# Mutating a minibinder against a TF-B3 domain-containing protein

The target is a TF-B3 domain-containing protein from Saliceae, possibly a single domain of it.

Target sequence: MEVFNKELKDTDIQFRFSFPSRSLRYLDFAGDFFVDLKVKDSSGKLRVIRCRKRDGDYDKPVLSKGWLQFVADYELRVGDMAVLLREDDHLLGSQFRIEAKRKIILFRKEVWGDVPRAN

Starting binder sequence: QKKAELVRSALEYLKKIDPELYAEILRELYESVRKNGNKKSVLYEIYEEYEPEILEVVRKERANQ

Folding the sequences together gives this model.
């Protein structure tokens, strides 16, 4: 199932990813203010990315630990899309995958193409 | 022929990344085949019309293998 898809803004690239609040329902914080997600990227690399709640009622949760390294490894830029998926397996439990997409033109149509790992 | 193979490769990539657009493009191809009556001609015309986009996608896909 899709946890989020989000077109990246400058702050997402430079500082921290603003996590969509409605997507929190797919995460289990177990009473803590953060959860470390084990996330497989499109290259097959397993990453740990932290989703952290922030103080203040108006502050969105964020992806912090591990996020900027993912941005760097894929050389992501403003306008790219990040997609987080959760896959539930009766034997293996919940597993997360992360993908990056970029607009390309194919058959004279804009389509979200894959972004390969650069580093 | 190499041109037809390149078209098929680009279509297979599109099928992977955007199945709905793939289905739309495939329907348009079938309509063209009914009008022309020659399947080889249709793939060749697609190659000629979309060559830069097809080559770019195929080049990227081969580099990722």
């Amino acid at each position: 199932m899709e946890v989020f898809n989000k077109e990246l803004k400058d702050t997402d690239i430079q500082f921290r990813f603003s996590f969509p609040s409605r997507s929190l329902r797919y995460l289990d914080f177990a009473g803590d203010f953060f959860v470390d997600l084990k996330v497989k990227d499109s290259s097959g690399k397993l990453r740990v990315i932290r989703c952290r709640k922030r103080d203040g009622d108006y502050d969105k949760p964020v992806l912090s630990k591990g996020w900027l390294q993912f941005v760097a490894d894929y050389e992501l830029r403003v306008g790219d899309m990040a997609v987080l998926l959760r896959e539930d397996d009766h034997l293996l439990g919940s597993q997360f995958r992360i993908e990056a997409k970029r607009k390309i033109i194919l058959f004279r149509k804009e389509v979200w193409g894959d972004v390969p790992r650069a580093n | 022929q190499k041109k037809a193979e390149l078209v098929r490769s680009a279509l297979e990539y599109l099928k992977k990344i955007d199945p709905e657009l793939y289905a739309e493009i495939l329907r348009e191809l079938y309509e063209s085949v009914r009008k022309n009556g020659n399947k080889k001609s249709v793939l060749y015309e697609i190659y000629e019309e979309y060559e830069p986009e097809i080559l770019e996608v195929v080049r990227k896909e081969r580099a990722n293998q």

Every structure and binding effect described here is computed rather than measured.

## Ile54 to Val

Q: In the starting binder, our first reference, Ile54 on helix 3 rests against the target's Phe107. How does mutating it to Val change affinity?

A: It probably lowers it sharply, so the reference stays. No reliable binding arrangement is predicted. Val is only one carbon shorter, which suggests that the fit against Phe107 has little slack.

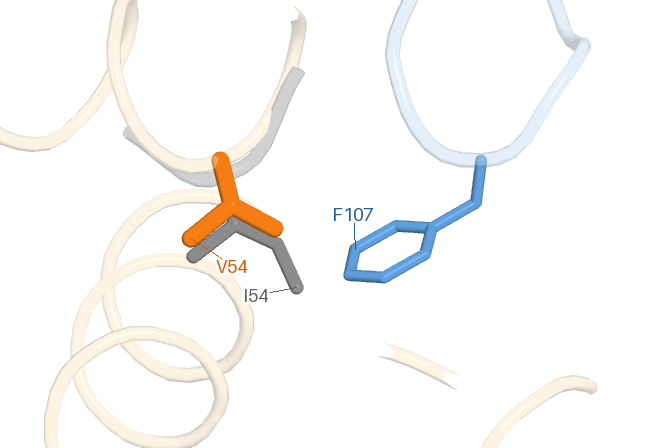
Ile54 to Val, with the old side chain in gray, the new one in orange and the target's Phe107 in blue. Each close-up shows one of several predicted models, with close polar atoms joined by dashes; only those that persist from model to model count as bonds in the text.

## Lys16 to Arg

Q: The binder's Lys16, on helix 1, forms a salt bridge with target Asp114. What does Arg here do to affinity?

A: Predicted affinity is about unchanged, and Lys stays. Arg keeps the positive charge and the bridge, which likely explains the tie despite some shifted contacts elsewhere.

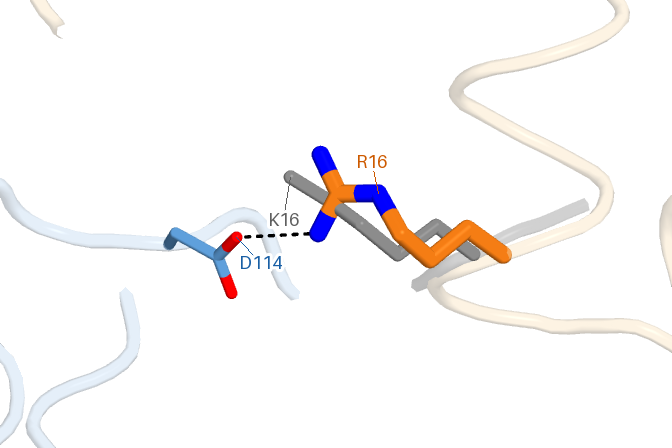
Lys16 to Arg beside target Asp114.

## Ala4 to Leu

Q: Ala4, early in the binder's helix 1, has no lasting contact with the target. How does the Leu mutant compare with the reference?

A: It falls short in predicted affinity and is dropped. Leu makes no steady contact either. Elsewhere, binder Asn64 meets target Pro116, and binder Glu61 approaches the like-charged target Asp114, but the contacts do not clearly explain the loss.

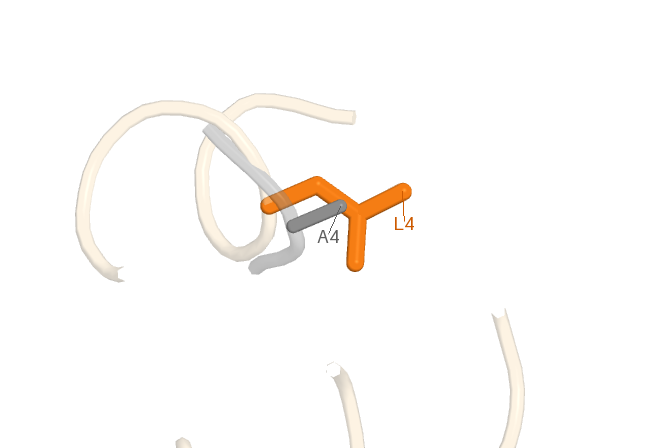
Ala4 to Leu, with no target residue close enough to draw.

## Glu24 to Gln

Q: Glu24, on the binder's helix 2, forms a salt bridge with target Lys109. How does neutral Gln change affinity?

A: It probably leaves it about the same, and Glu is retained. The modelled bridge disappears with nothing replacing it, so this charge pair seems to contribute little.

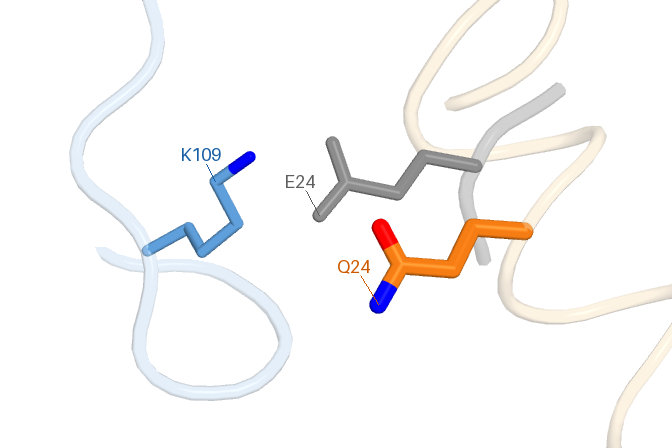
Glu24 to Gln near target Lys109.

## Ile54 to Phe

Q: What happens to affinity when the binder's Ile54, which touches target Phe107, becomes the larger Phe?

A: Predicted affinity drops steeply, and Ile stays. The new ring still touches Phe107, as binder Ala10 now does, but binder Glu53 loses its hydrogen bond to the backbone of target Arg108. Since the smaller Val also fares badly, the position appears to need Ile's size and shape.

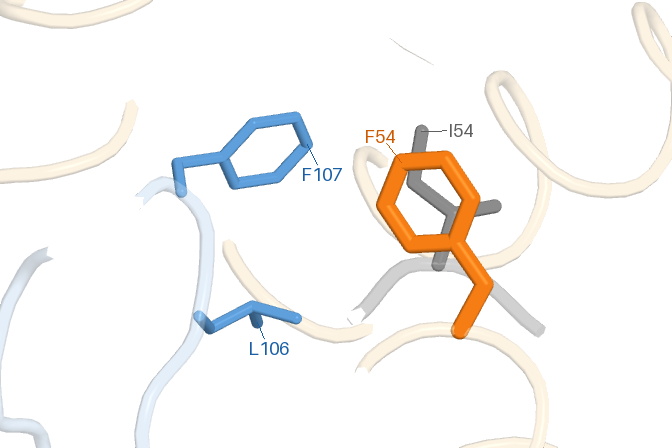
Ile54 to Phe with target Leu106 and Phe107.

## Ile25 to Met

Q: Ile25, on the binder's helix 2, only grazes target Phe107. How does the Met mutant compare with the reference?

A: It matches it closely in predicted affinity and is not adopted. Flexible Met settles against Phe107, and binder Asn64 reaches target Pro116, but these extra contacts apparently add little.

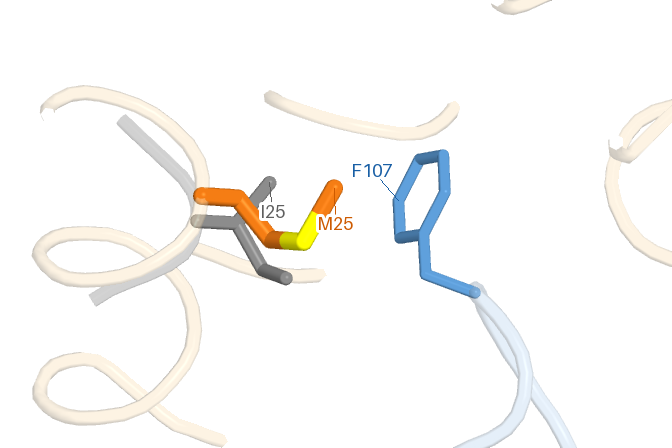
Ile25 to Met beside target Phe107.

## Asp18 to Glu

Q: Asp18, in the loop between the binder's first two helices, touches target Val111. How does lengthening it to Glu change affinity?

A: It probably lowers it greatly, so Asp stays. No dependable complex is predicted. The charge is the same, so the loop may be sensitive to where that charge sits.

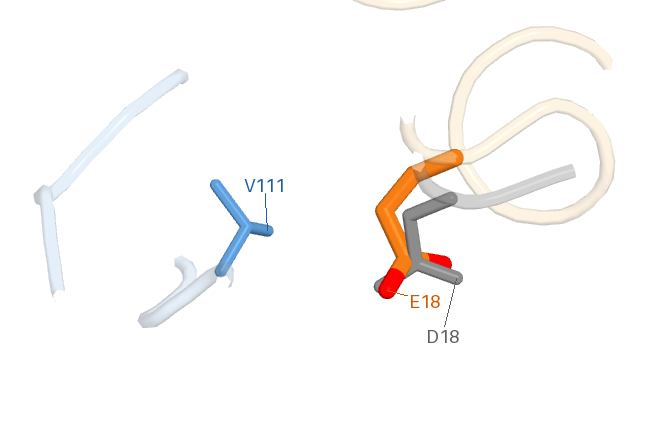
Asp18 to Glu near target Val111.

## Leu21 to Arg

Q: Leu21, on the binder's helix 2, lies against target Lys109. What does Arg here do to affinity?

A: It leaves predicted affinity much as it was, and Leu remains. Arg instead hydrogen bonds to the backbone of target Glu110, and binder Ala10 and Leu29 reach target Phe107. Meanwhile, binder Asp18 leaves target Val111 and binder Glu61 nears target Asp114, so gains and costs may cancel.

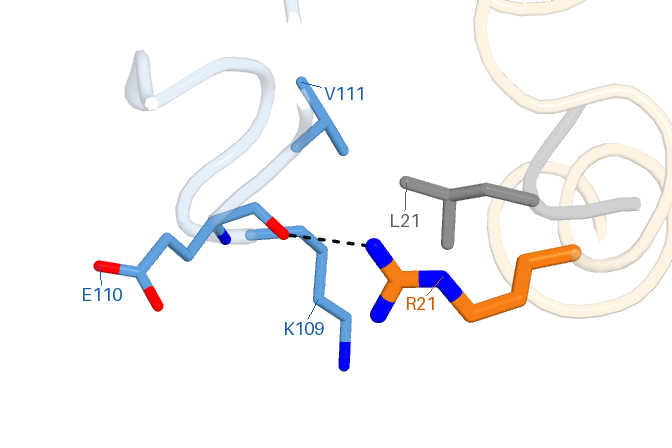
Leu21 to Arg with target Lys109, Glu110 and Val111.

## Lys60 to Ile

Q: Lys60, on the binder's helix 3, makes no consistent target contact. How does the Ile mutant compare with the reference?

A: It outperforms it in predicted affinity and becomes the new reference. Ile60 presses against target Ile104 and Asp114. Binder Tyr13 also gains a hydrogen bond to the Asp114 side chain, and binder Ala63 meets target Pro116. Replacing a flexible, charged side chain with a hydrophobic one likely extends the interface over Ile104.

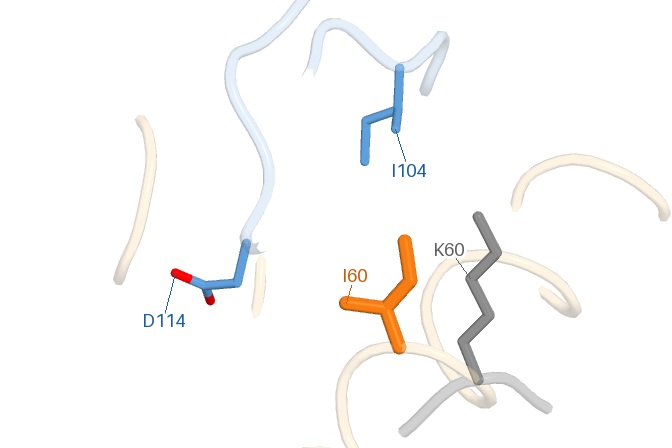
Lys60 to Ile with target Ile104 and Asp114.

## Glu53 to Gln

Q: Glu53, on the binder's helix 3, lies along target Ile105 and Leu106 and hydrogen bonds to the backbone of Phe107 and Arg108. With Ile60 now in place, how does Gln53 change affinity?

A: It probably lowers it severely, and Glu stays. The mutant has no trustworthy modelled complex. Both carboxylate oxygens can accept hydrogen bonds from backbone NH groups, an arrangement that a neutral amide likely cannot reproduce.

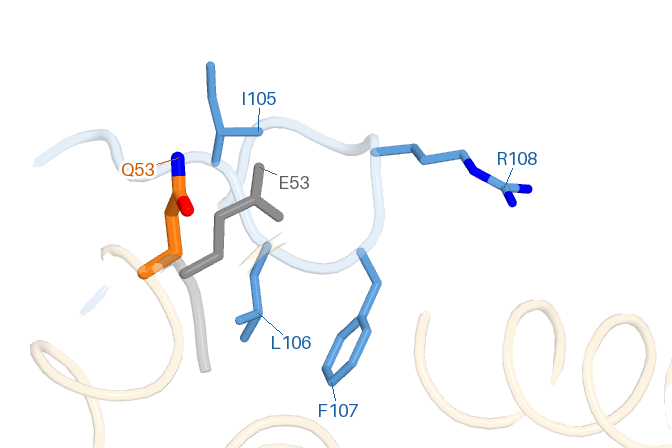
Glu53 to Gln with target Ile105, Leu106, Phe107 and Arg108.

## Ala10 to Asn

Q: Ala10, on the binder's helix 1, just brushes target Leu106. What does Asn here do to affinity?

A: It cuts predicted affinity heavily and is discarded. The binder docks differently, with Asn10 against target Ile104, Val111, Trp112 and Gly113 and hydrogen bonded to the Val111 backbone. The original arrangement may lack room for a larger polar group, and new contacts in a displaced binder need not be gains.

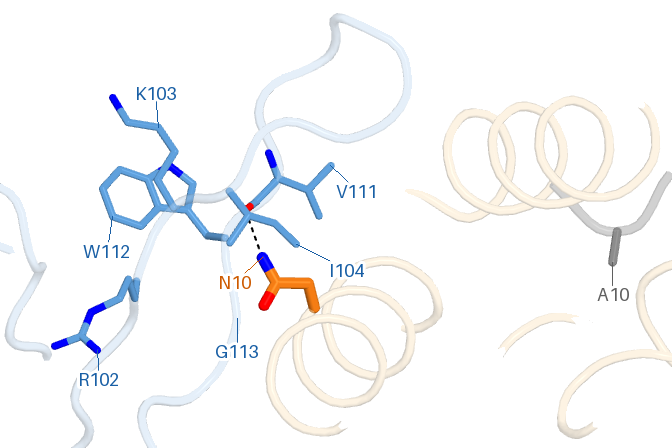
Ala10 to Asn, with the old binder laid onto the new pose, among target residues including Ile104, Val111, Trp112 and Gly113.

## Asp18 to Leu

Q: The binder's loop residue Asp18 sits against target Val111. How does a Leu mutant compare with the reference?

A: It comes out about level in predicted affinity, and Asp is kept. The binder sits differently, and Leu18 has no stable target contact. Asp therefore seems replaceable, though the contacts do not explain why Leu is tolerated when Glu is not.

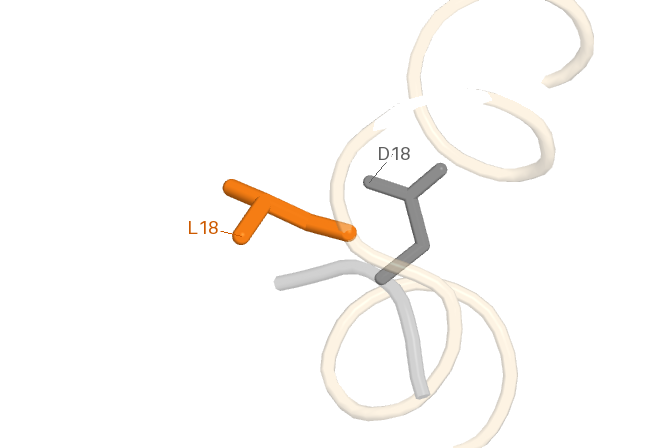
Asp18 to Leu, with the old binder laid onto the new pose and no target residue close enough to draw.

## Glu53 to Ile

Q: The binder's Glu53 contacts the target from Ile105 to Arg108. How does hydrophobic Ile in its place change affinity?

A: It probably lowers it drastically, so the reference stands. No convincing placement on the target is predicted. Ile's side chain cannot hydrogen bond, and together with Gln this points to a need for the carboxylate.

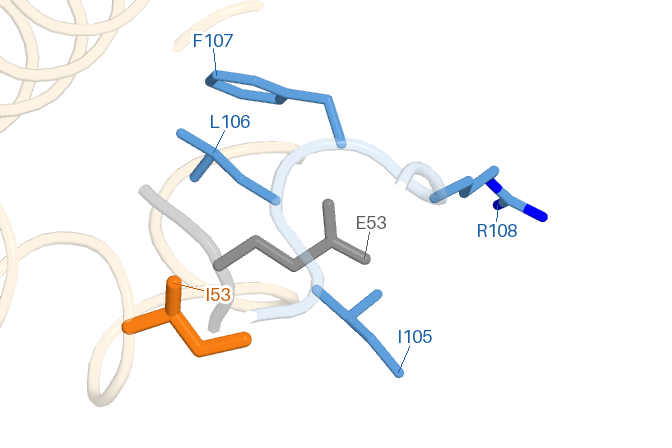
Glu53 to Ile with target Ile105 through Arg108.

## Tyr50 to Asp

Q: Tyr50, on the binder's helix 3, leans on target Phe107 and Arg108. What does Asp here do to affinity?

A: Predicted affinity falls a long way, and Tyr stays. The binder shifts, and Asp50 holds no lasting target contact. A short, charged side chain presumably cannot replace the ring's broad surface.

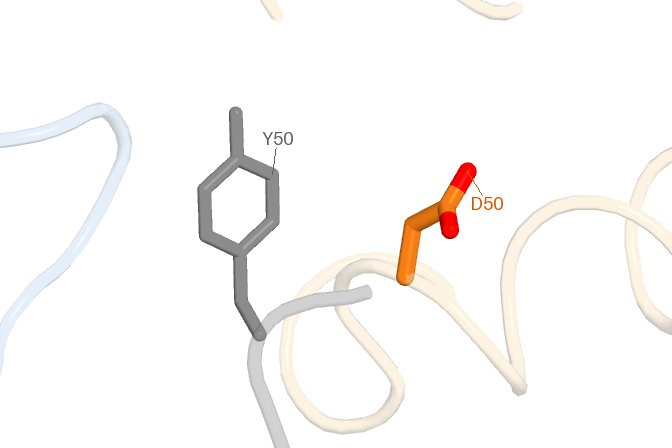
Tyr50 to Asp, with the old binder laid onto the new pose and no target residue near enough to show.

## Tyr13 to Arg

Q: Tyr13, on the binder's helix 1, hydrogen bonds to both the backbone and side chain of target Asp114. How does the Arg mutant compare with the reference?

A: It falls far short in predicted affinity and is set aside. Its position on the target is uncertain. Although Arg could in principle pair with Asp114, opposite charge seems no substitute for a hydroxyl positioned by a rigid ring.

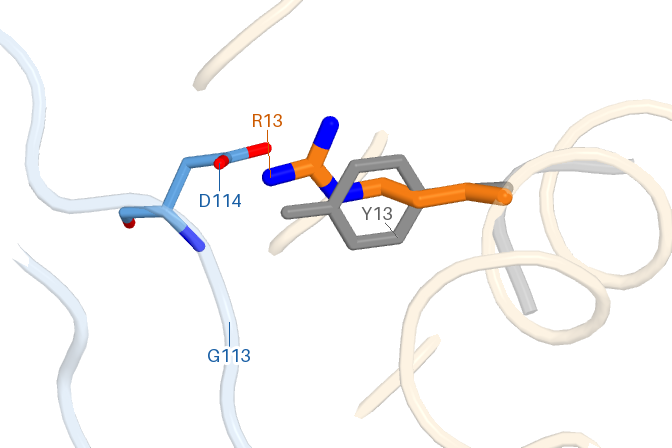
Tyr13 to Arg, with the mutant laid onto the earlier design's pose, beside target Gly113 and Asp114.

## Val57 to Leu

Q: Val57, on the binder's helix 3, touches target Leu106. How does mutating it to Leu change affinity?

A: It probably lowers it by a wide margin, so Val remains. No well-defined complex is predicted. Leu is longer and branches differently, so it may crowd a snug site.

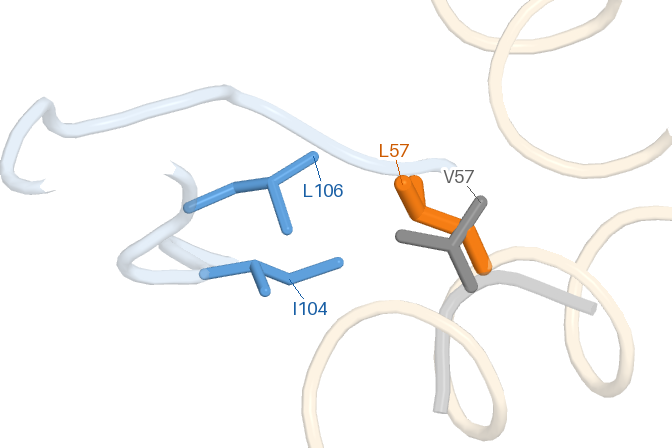
Val57 to Leu with target Ile104 and Leu106.

## Asn64 to Leu

Q: Asn64, near the end of the binder's helix 3, only skims target Asp114 and Pro116. What does Leu here do to affinity?

A: It raises predicted affinity, and Leu64 joins Ile60 in the new reference. Leu64 rests on both target residues, while binder Ile60 gives up its Asp114 contact. A hydrophobic side chain likely suits the nonpolar proline ring better than an amide does.

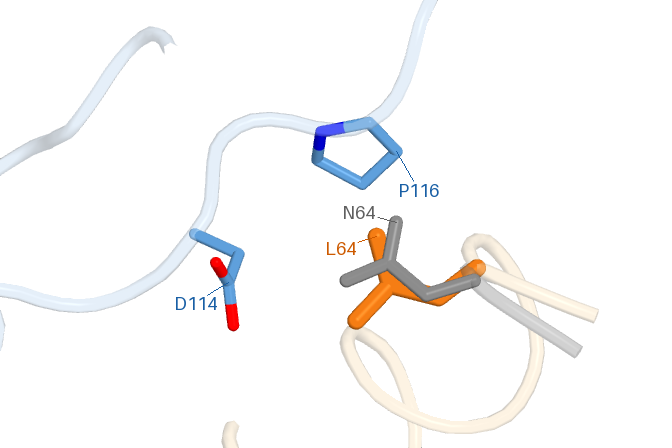
Asn64 to Leu with target Asp114 and Pro116.

## Leu14 to Phe

Q: Leu14, on the binder's helix 1, nestles against target Leu106 and Phe107. How does the Phe mutant compare with the reference?

A: It trails in predicted affinity, and Leu stays. Phe14 keeps both contacts and adds target Val111, while binder Ile46 reaches Phe107 and binder Asp18 loses Val111. The bulkier ring may disturb an already close fit.

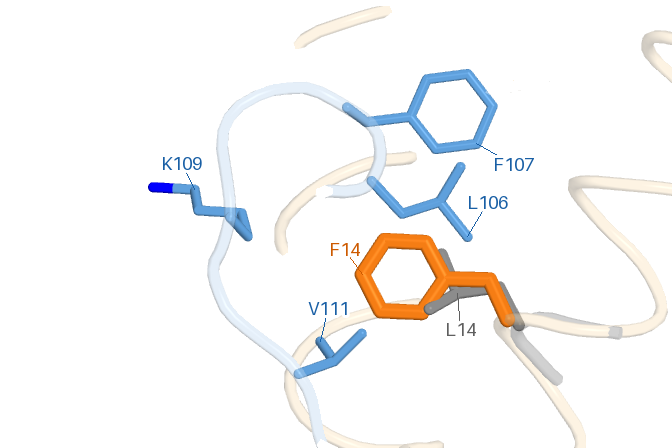
Leu14 to Phe with target Leu106, Phe107, Lys109 and Val111.

## The resulting binder

The best design carries Lys60 to Ile and Asn64 to Leu. It is predicted to bind far better than the start, and its interface is modelled with confidence.

Final binder sequence: QKKAELVRSALEYLKKIDPELYAEILRELYESVRKNGNKKSVLYEIYEEYEPEILEVVRIERALQ

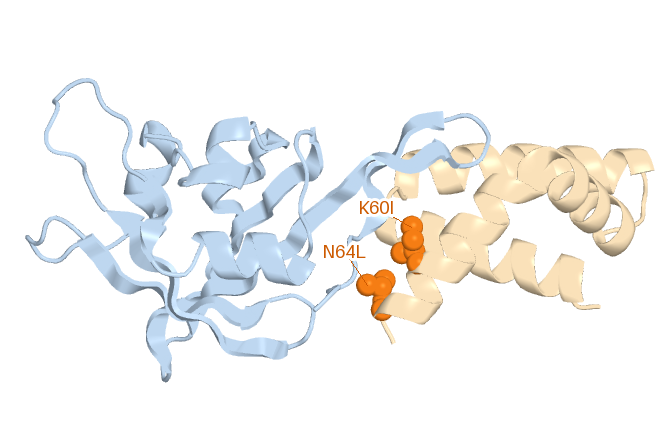
The whole final complex, with the target in pale blue, the binder in pale orange and the mutated Ile60 and Leu64 side chains as orange spheres.

## What this target wants from a binder

The predictions favor a closely fitted hydrophobic patch around target Leu106 and Phe107, supplied by binder Leu11, Leu14, Tyr50, Ile54 and Val57. They also favor two polar anchors on the binder: the Glu53 carboxylate on the backbone of target Phe107 and Arg108, and the Tyr13 hydroxyl on target Asp114.

The predicted gains come at the edge of this patch, where hydrophobic side chains at binder positions 60 and 64 cover target Ile104 and Pro116. Binder positions 16, 21, 24 and 25 tolerate the mutations tried without clear benefit.

The predictions argue against resizing binder residues 14, 54 and 57, replacing either anchor, or introducing Asn10, Glu18 or Asp50. They favor preserving the core and extending nonpolar contact along the end of helix 3.